# Reading the interface between a minibinder and Vibrio ribonuclease H

The target was ribonuclease H from Vibrio: MKNESSALYIAVTASNLGGGIGLVVYDELGQLIDQQCLPMQGYTSNTDLELIALVECMQYARDGDVIYTSSDFCVRGFNEWIDTWKQKGWRKSDKKPVANRDLWQQVDALRGEKYVEVIRATSSTHQALNEAHNMAKQALSKL

The starting design was a 63-residue minibinder: MEVLKEFMSEELFKEYKKYVEENLEEIRKKAEERKKLEPGKDAQLVGISLYFYFLKYKRDNQR

Co-folded model of the target and the binder:
């Protein structure tokens, strides 16, 4: 029976042909337990891909897991902006609707169902993020 | 679904199909929920979401 906190590393890569999502999962003992290489036909925006990856990774995550990403957008959205957006009816400070509001609402729902941390990482602080980025590139090359 | 088939091993894809067959009603419900969230890109996003549900199912049931 596992109540361990797994580390979930997500990375993306985009091109004019589409993008890729990489996921690398380590258990609390540092053992690699999953790797995924997901091609995303027609997705050419890093920001869109980063948020899609976050949503799906949060669905995959268990209570107590930690998600690592290099995306300041996702980390700040998750940790700082959602609560403010909810109070202001999902509008940005310039009064325009929050971009990708539906995806952010999914993140909000999922973080209410389970305790998951979302932490900014770089390849220099977490080698597994580089592994996830290589998986994203591999996915892109399969388009 | 066909895009994911090309990037899975044959063994993984067989396992995914079995999971879908055994959990059809739950999967149908989740696919409908995903279609409402991203209508213009729903086929690929539904496929990806169902794959992540499958990955979670495998992770939860590996003991």
């Amino acid at each position: 029976m596992k109540n361990e906190s797994s580390a979930l590393y997500i990375a993306v890569t985009a091109s004019n042909l589409g993008g890729g999502i990489g996921l690398v999962v380590y258990d609390e003992l540092g053992q690699l337990i999953d790797q995924q290489c997901l091609p995303m036909q027609g997705y050419t925006s890093n920001t869109d891909l980063e948020l899609i990856a976050l949503v799906e990774c949060m669905q995959y995550a268990r209570d107590g897991d930690v998600i690592y990403t290099s995306s300041d957008f996702c980390v700040r959205g998750f940790n700082e902006w959602i609560d403010t957006w909810k109070q202001k009816g999902w509008r940005k400070s310039d009064k325009k609707p929050v971009a990708n509001r539906d995806l952010w609402q999914q993140v909000d729902a999922l973080r209410g169902e389970k305790y998951v941390e979302v932490i900014r990482a770089t390849s220099s602080t977490h080698q597994a993020l580089n592994e996830a980025h290589n998986m994203a590139k591999q996915a892109l090359s399969k388009l | 679904m066909e895009v994911l088939k090309e990037f899975m091993s044959e063994e993984l894809f067989k396992e995914y199909k079995k999971y879908v067959e055994e959990n059809l009603e739950e999967i149908r419900k989740k696919a409908e929920e995903r279609k409402k969230l991203e209508p213009g890109k729903d086929a690929q996003l539904v496929g990806i979401s169902l794959y992540f549900y499958f990955l979670k199912y495998k992770r939860d049931n590996q003991r």

The site on the target combined a strand, carrying Q36, L38 and M40, with a helix carrying I52, E56, Q59 and Y60. Much of this surface was hydrophobic, with the acidic E56 among the nonpolar side chains and Y43, R62 and D65 in nearby loops. The binder's third helix lay along it, while its first helix reached target P39 and K142 and its second reached target E56 and Q106.

All structures and binding outcomes described here were computed, not measured. In each round a script made one or more substitutions in the incumbent, the best design so far, and these were carried forward only if predicted binding improved.

## The second helix and the polar contacts of the third

Round 1 made the substitution K35->Y in the binder's second helix, and predicted binding improved greatly. The lysine had held no lasting contact with the target. The tyrosine lay against target I52 and L103 and hydrogen-bonded to E56, while the neighbouring binder R34 gained contact with target V55 and Q59. A ring tipped with a hydroxyl probably suited this mix of nonpolar and acidic surface. The variant became the incumbent.

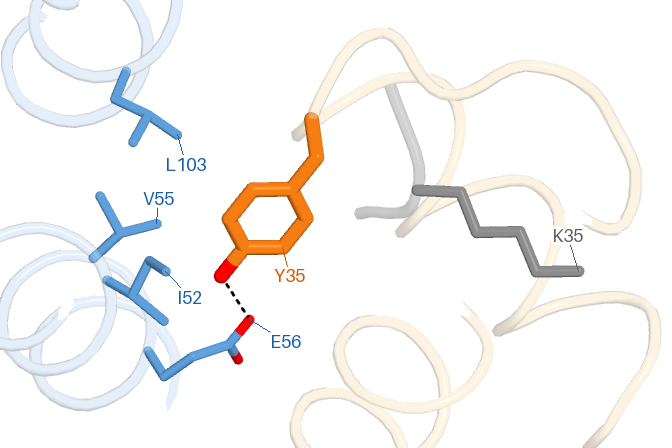
K35->Y beside target I52, V55, E56 and L103, with the old binder laid onto the new pose, the old side chain gray, the new one orange and target residues blue. Here and below, any dashes link polar atoms that lie close in one sampled model; a bond that most other predictions lack is treated as absent in the text.

Round 2 paired S49->K with R59->E in the third helix, which sharply reduced predicted binding. Binder S49 had hydrogen-bonded to target E56, and binder R59 had bonded to target S6 and R62 and formed a salt bridge with D65. The variant could not be placed reliably, so its contacts were unknown. Lysine may have been too long, or glutamate may have been repelled by target D65.

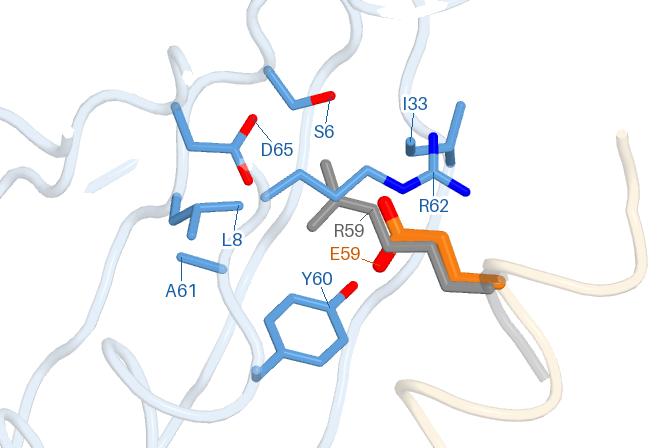
R59->E near target S6, Y60, R62 and D65, with the variant laid onto the earlier design's pose.

In round 3, K56->N and D60->E together reduced predicted binding. Binder K56, on the third helix, had rested on target Q59 and Y60, whereas asparagine hydrogen-bonded to target R62 and the backbone of Y60. Glutamate preserved the aspartate's salt bridge to target R62. These reasonable-looking contacts did not explain the decline.

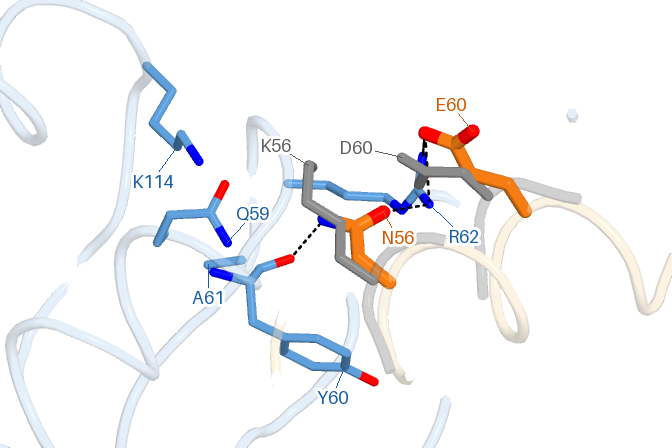
K56->N and D60->E with target Q59, Y60, R62 and K114.

Round 4 tried K56->L alone, and predicted binding was reduced. Leucine stayed against target Y60 and removed a positive charge from the vicinity of target K114, but no longer reached Q59. Relieving an apparent repulsion was evidently not enough to make a better design.

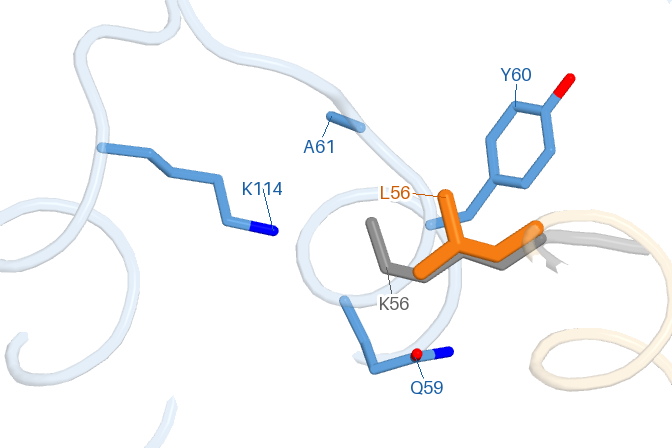
K56->L beside target Q59, Y60 and K114.

## The flanking helices

Round 5 introduced V3->Y and E6->L in the first helix, leaving predicted binding unchanged. Tyrosine touched target P39 just as valine had, so the larger side chain found no new partner. Binder E6 had only grazed target K142, and leucine made no stable contact in its place.

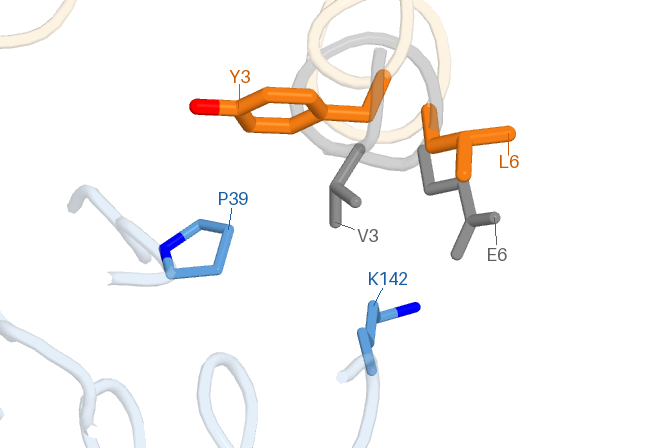
V3->Y and E6->L with target P39 and K142.

E6->L returned alongside F7->L in round 6, and predicted binding stayed about the same. Position 6 again had no steady partner. Binder F7 had leaned on target C37, Q138, A139 and K142, while leucine met C37, P39 and K142, suggesting that this patch could accept a smaller hydrophobic group.

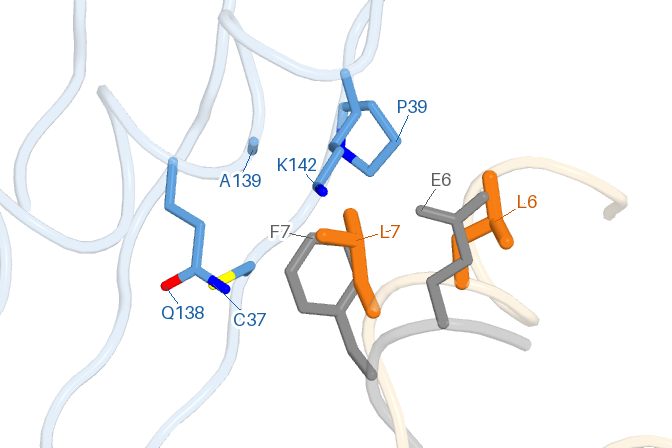
F7->L and E6->L near target C37, P39, Q138, A139 and K142.

Round 7 combined R34->V in the second helix with K36->R in the following loop. Predicted binding was essentially unchanged. Valine still touched target Q106 but gave up V55, Q59 and the salt bridge to E56, while the new arginine added a salt bridge to target D102. The effects may have cancelled, or both may have been small.

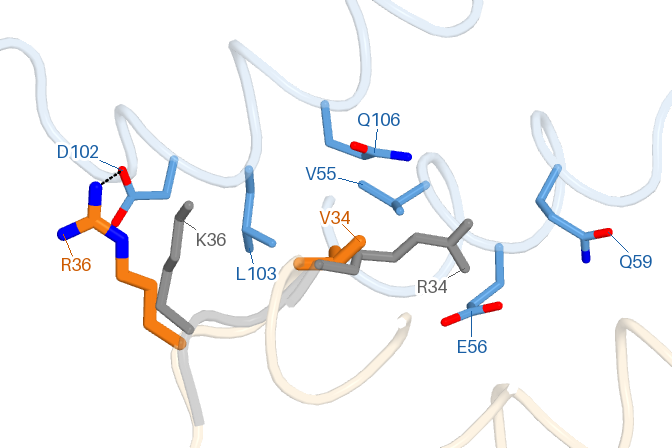
R34->V and K36->R with target V55, E56, Q59, D102 and Q106.

## The centre of the site

With Y35->Q and F52->Y in round 8, predicted binding was greatly reduced. The substitutions removed the binder ring that had covered target I52 and L103 and added a hydroxyl to the third-helix ring lying against target L38, E56 and Y60. No trustworthy pose emerged. Losing Y35 was a plausible cause given round 1, although burying a new hydroxyl could also have been costly.

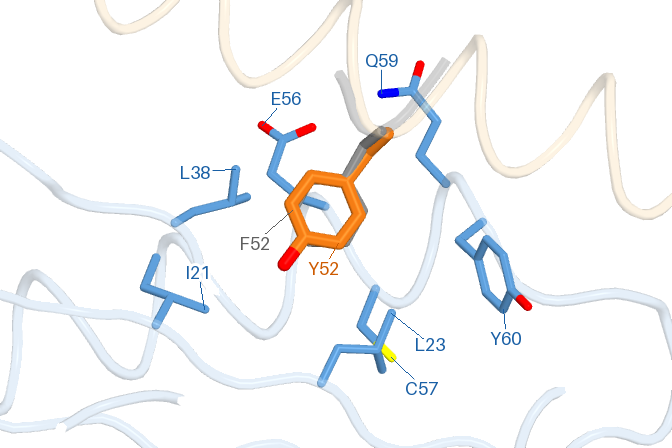
F52->Y among target L23, L38, E56, C57 and Y60.

Round 9 brought Y53->K and R63->P, and it reduced predicted binding. Binder Y53, on the third helix, had lain against target Q59, which lysine hardly reached. The binder's terminal residue made no lasting contact as either arginine or proline. The lost ring was the more visible explanation, but the pairing left the cause open.

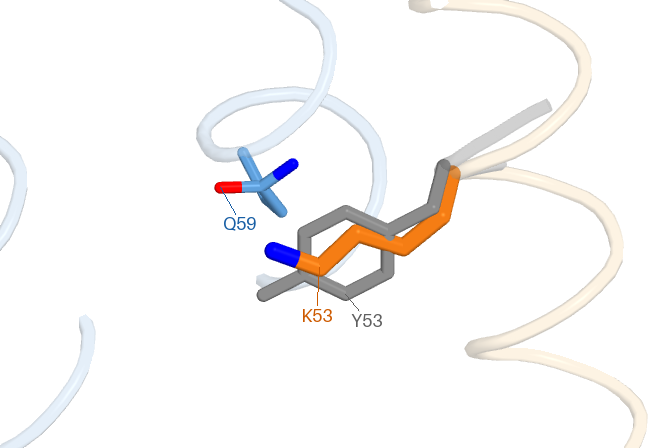
Y53->K next to target Q59.

Round 10 placed Q44->T and I48->L in the third helix, and predicted binding improved. Threonine kept the contacts with target M40 and Y43 but lost a hydrogen bond to the backbone of P39. Leucine retained target L38 and M40 and also reached I21 and E56. Leucine branches farther from the backbone than isoleucine, which may have fitted this surface better, though neither substitution was tested alone. Both joined Y35 in the incumbent.

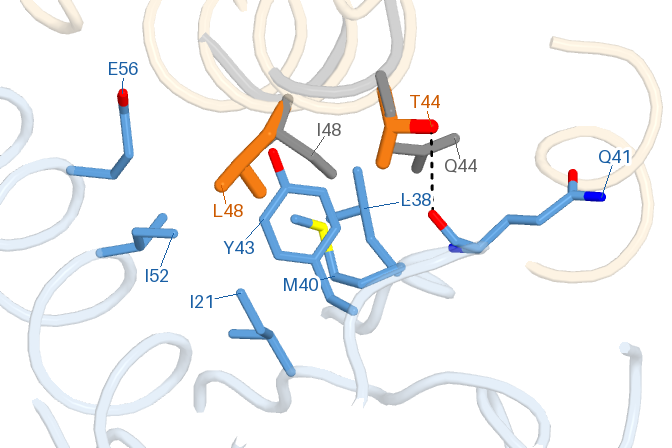
I48->L and Q44->T with target I21, L38, M40, Y43 and E56.

## The C-terminal part of the third helix

In round 11, Q62->R left predicted binding unchanged. The binder's glutamine had lacked a steady partner, and arginine reached the backbone of target I33 with a hydrogen bond. Such a bond at the rim competes with water, which may be why it brought no clear benefit.

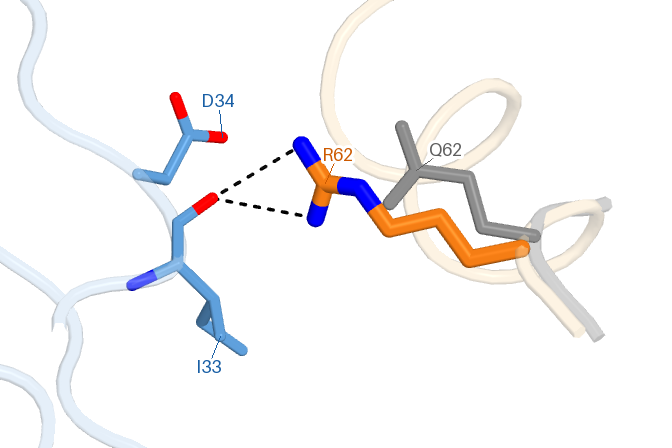
Q62->R near target I33 and D34.

Round 12 tested Y51->F with K56->S, and predicted binding held level. Phenylalanine stayed against target Q36 and L38 without the tyrosine's hydrogen bond to Q36. Serine touched target Y60 and hydrogen-bonded to target R62, while binder R59 lost its backbone bond to that residue. Serine also gave up target Q59, so that loss alone could not readily explain rounds 3 and 4, unless Y51->F compensated here.

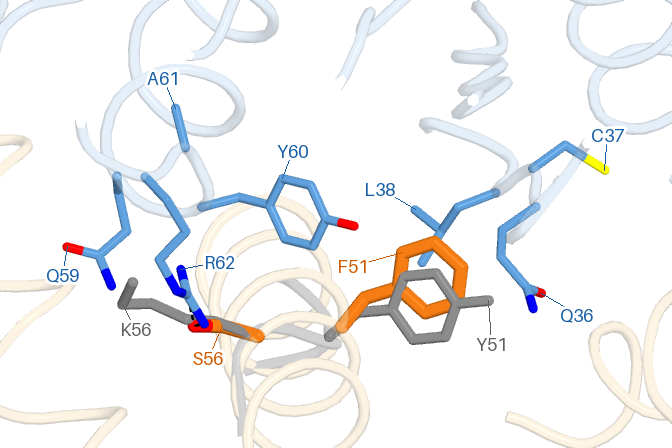
Y51->F and K56->S with target Q36, L38, Q59, Y60 and R62.

After D60->Y in round 13, predicted binding was about the same. A salt bridge with target R62 gave way to a ring lying against that arginine, and several contacts shifted elsewhere. Arginine can pair with either an acid or an aromatic face, and both seemed acceptable here.

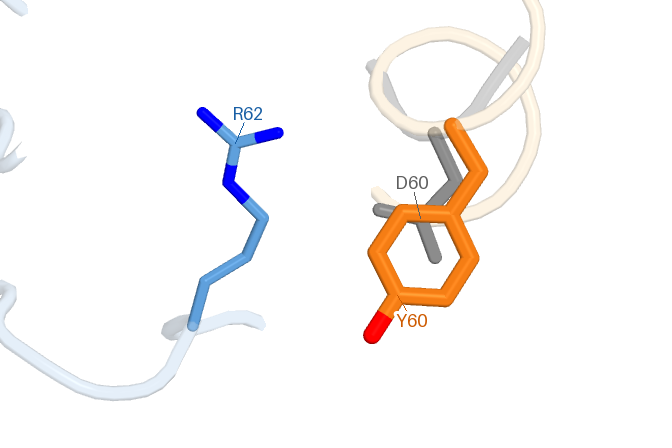
Binder D60->Y beside target R62.

## Along the target's strand

Round 14 combined the reversion T44->Q with K56->F and reduced predicted binding. Glutamine kept target M40 but exchanged Y43 for Q41, bonding to its backbone. Phenylalanine touched only target Y60, as leucine had in round 4. That resemblance suggested position 56 contributed, although the reversion could have too.

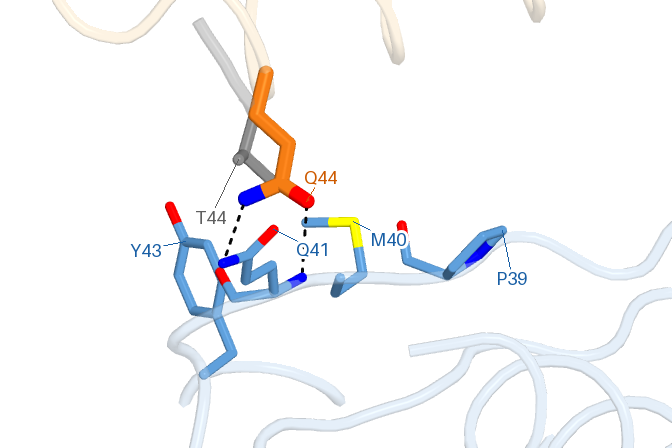
T44->Q with target P39, M40, Q41 and Y43.

Round 15 made F7->L by itself, with no appreciable change in predicted binding. Leucine kept target C37, A139 and K142 and traded Q138 for P39. As in round 6, the first helix did not appear to need an aromatic ring here. The incumbent retained F7.

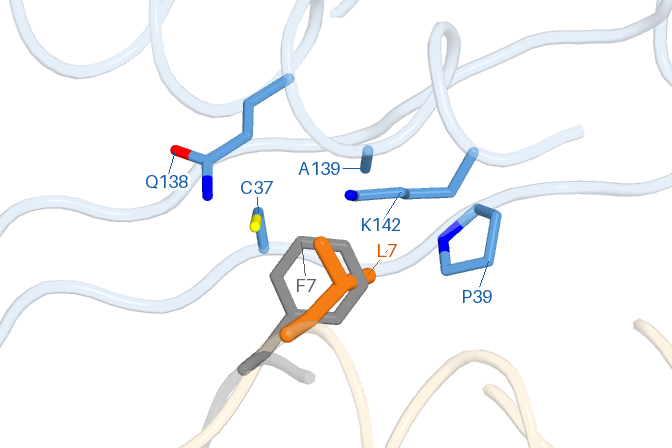
F7->L against target C37, P39, Q138, A139 and K142.

In round 16, L45->E and L55->N in the third helix reduced predicted binding. Glutamate stayed on target Y43 and hydrogen-bonded to it but lost I52. Asparagine kept target Y60 but lost Q36. Each replaced a leucine with a polar group that is harder to pull out of water, and either or both could have been responsible.

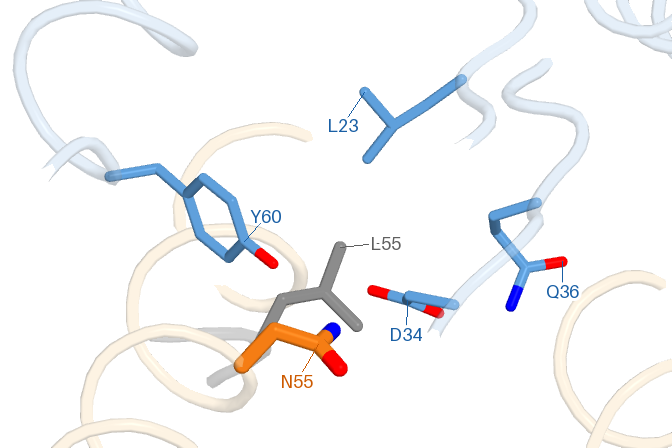
L55->N near target L23, D34, Q36 and Y60.

Round 17 made the substitution Y51->L, and predicted binding improved. Leucine kept the contacts with target Q36 and L38 while dropping the hydrogen bond to Q36. That glutamine gained a backbone hydrogen bond from binder F7 and a contact with binder M8, and binder F52 reached target L23. Phenylalanine had also lacked the hydroxyl in round 12, so the smaller size may have been what helped, letting neighbouring residues settle closer. The substitution was kept.

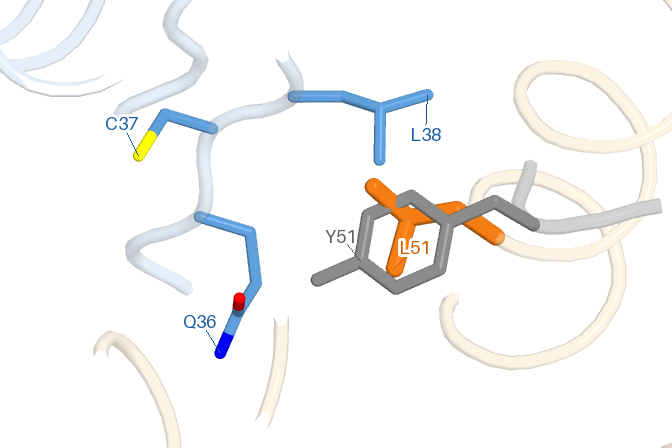
Y51->L beside target Q36, C37 and L38.

## The whole interface

The best design of the series carried K35->Y, Q44->T, I48->L and Y51->L. Its predicted binding was greatly improved over the start, and its interface was modelled with confidence.

Its sequence was: MEVLKEFMSEELFKEYKKYVEENLEEIRKKAEERYKLEPGKDATLVGLSLLFYFLKYKRDNQR

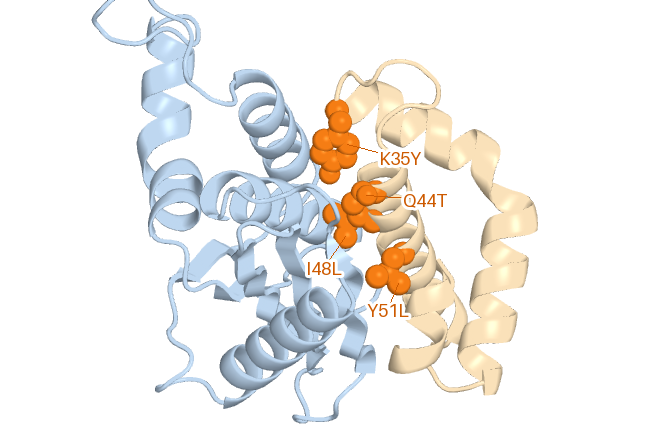
The final complex, with the target pale blue, the binder pale orange and side chains that differ from the start as orange spheres.

Against this target, the predictions favored a third helix with a continuous hydrophobic face. Binder L45, L48, L51, F52 and L55 covered the surface from target Y43 and I52, across M40 and L38, to Q36 and Y60. Leucine was preferred to tyrosine at 51, and T44 with L48 was preferred to the starting pair. The largest predicted gain came from tyrosine at binder position 35, which covered target I52 and L103 and joined the small binder S49 in hydrogen-bonding to target E56.

Around that core, the predictions favored keeping binder Y53 on target Q59, binder K56 on target Y60 and binder R59 near target D65, although the evidence for 49, 52, 53 and 59, like that for 45 and 55, came only from paired substitutions. The rim was more permissive, accepting phenylalanine or leucine at binder position 7, aspartate or tyrosine at 60, and glutamine or arginine at 62.

The changes to avoid, by these predictions, were making the hydrophobic face polar, putting a large nonpolar residue at 56, and combining lysine at 49 with glutamate at 59 or glutamine at 35 with tyrosine at 52. Extra polar bonds at the rim did little for predicted binding, which responded more to well-fitted side chains over the nonpolar centre.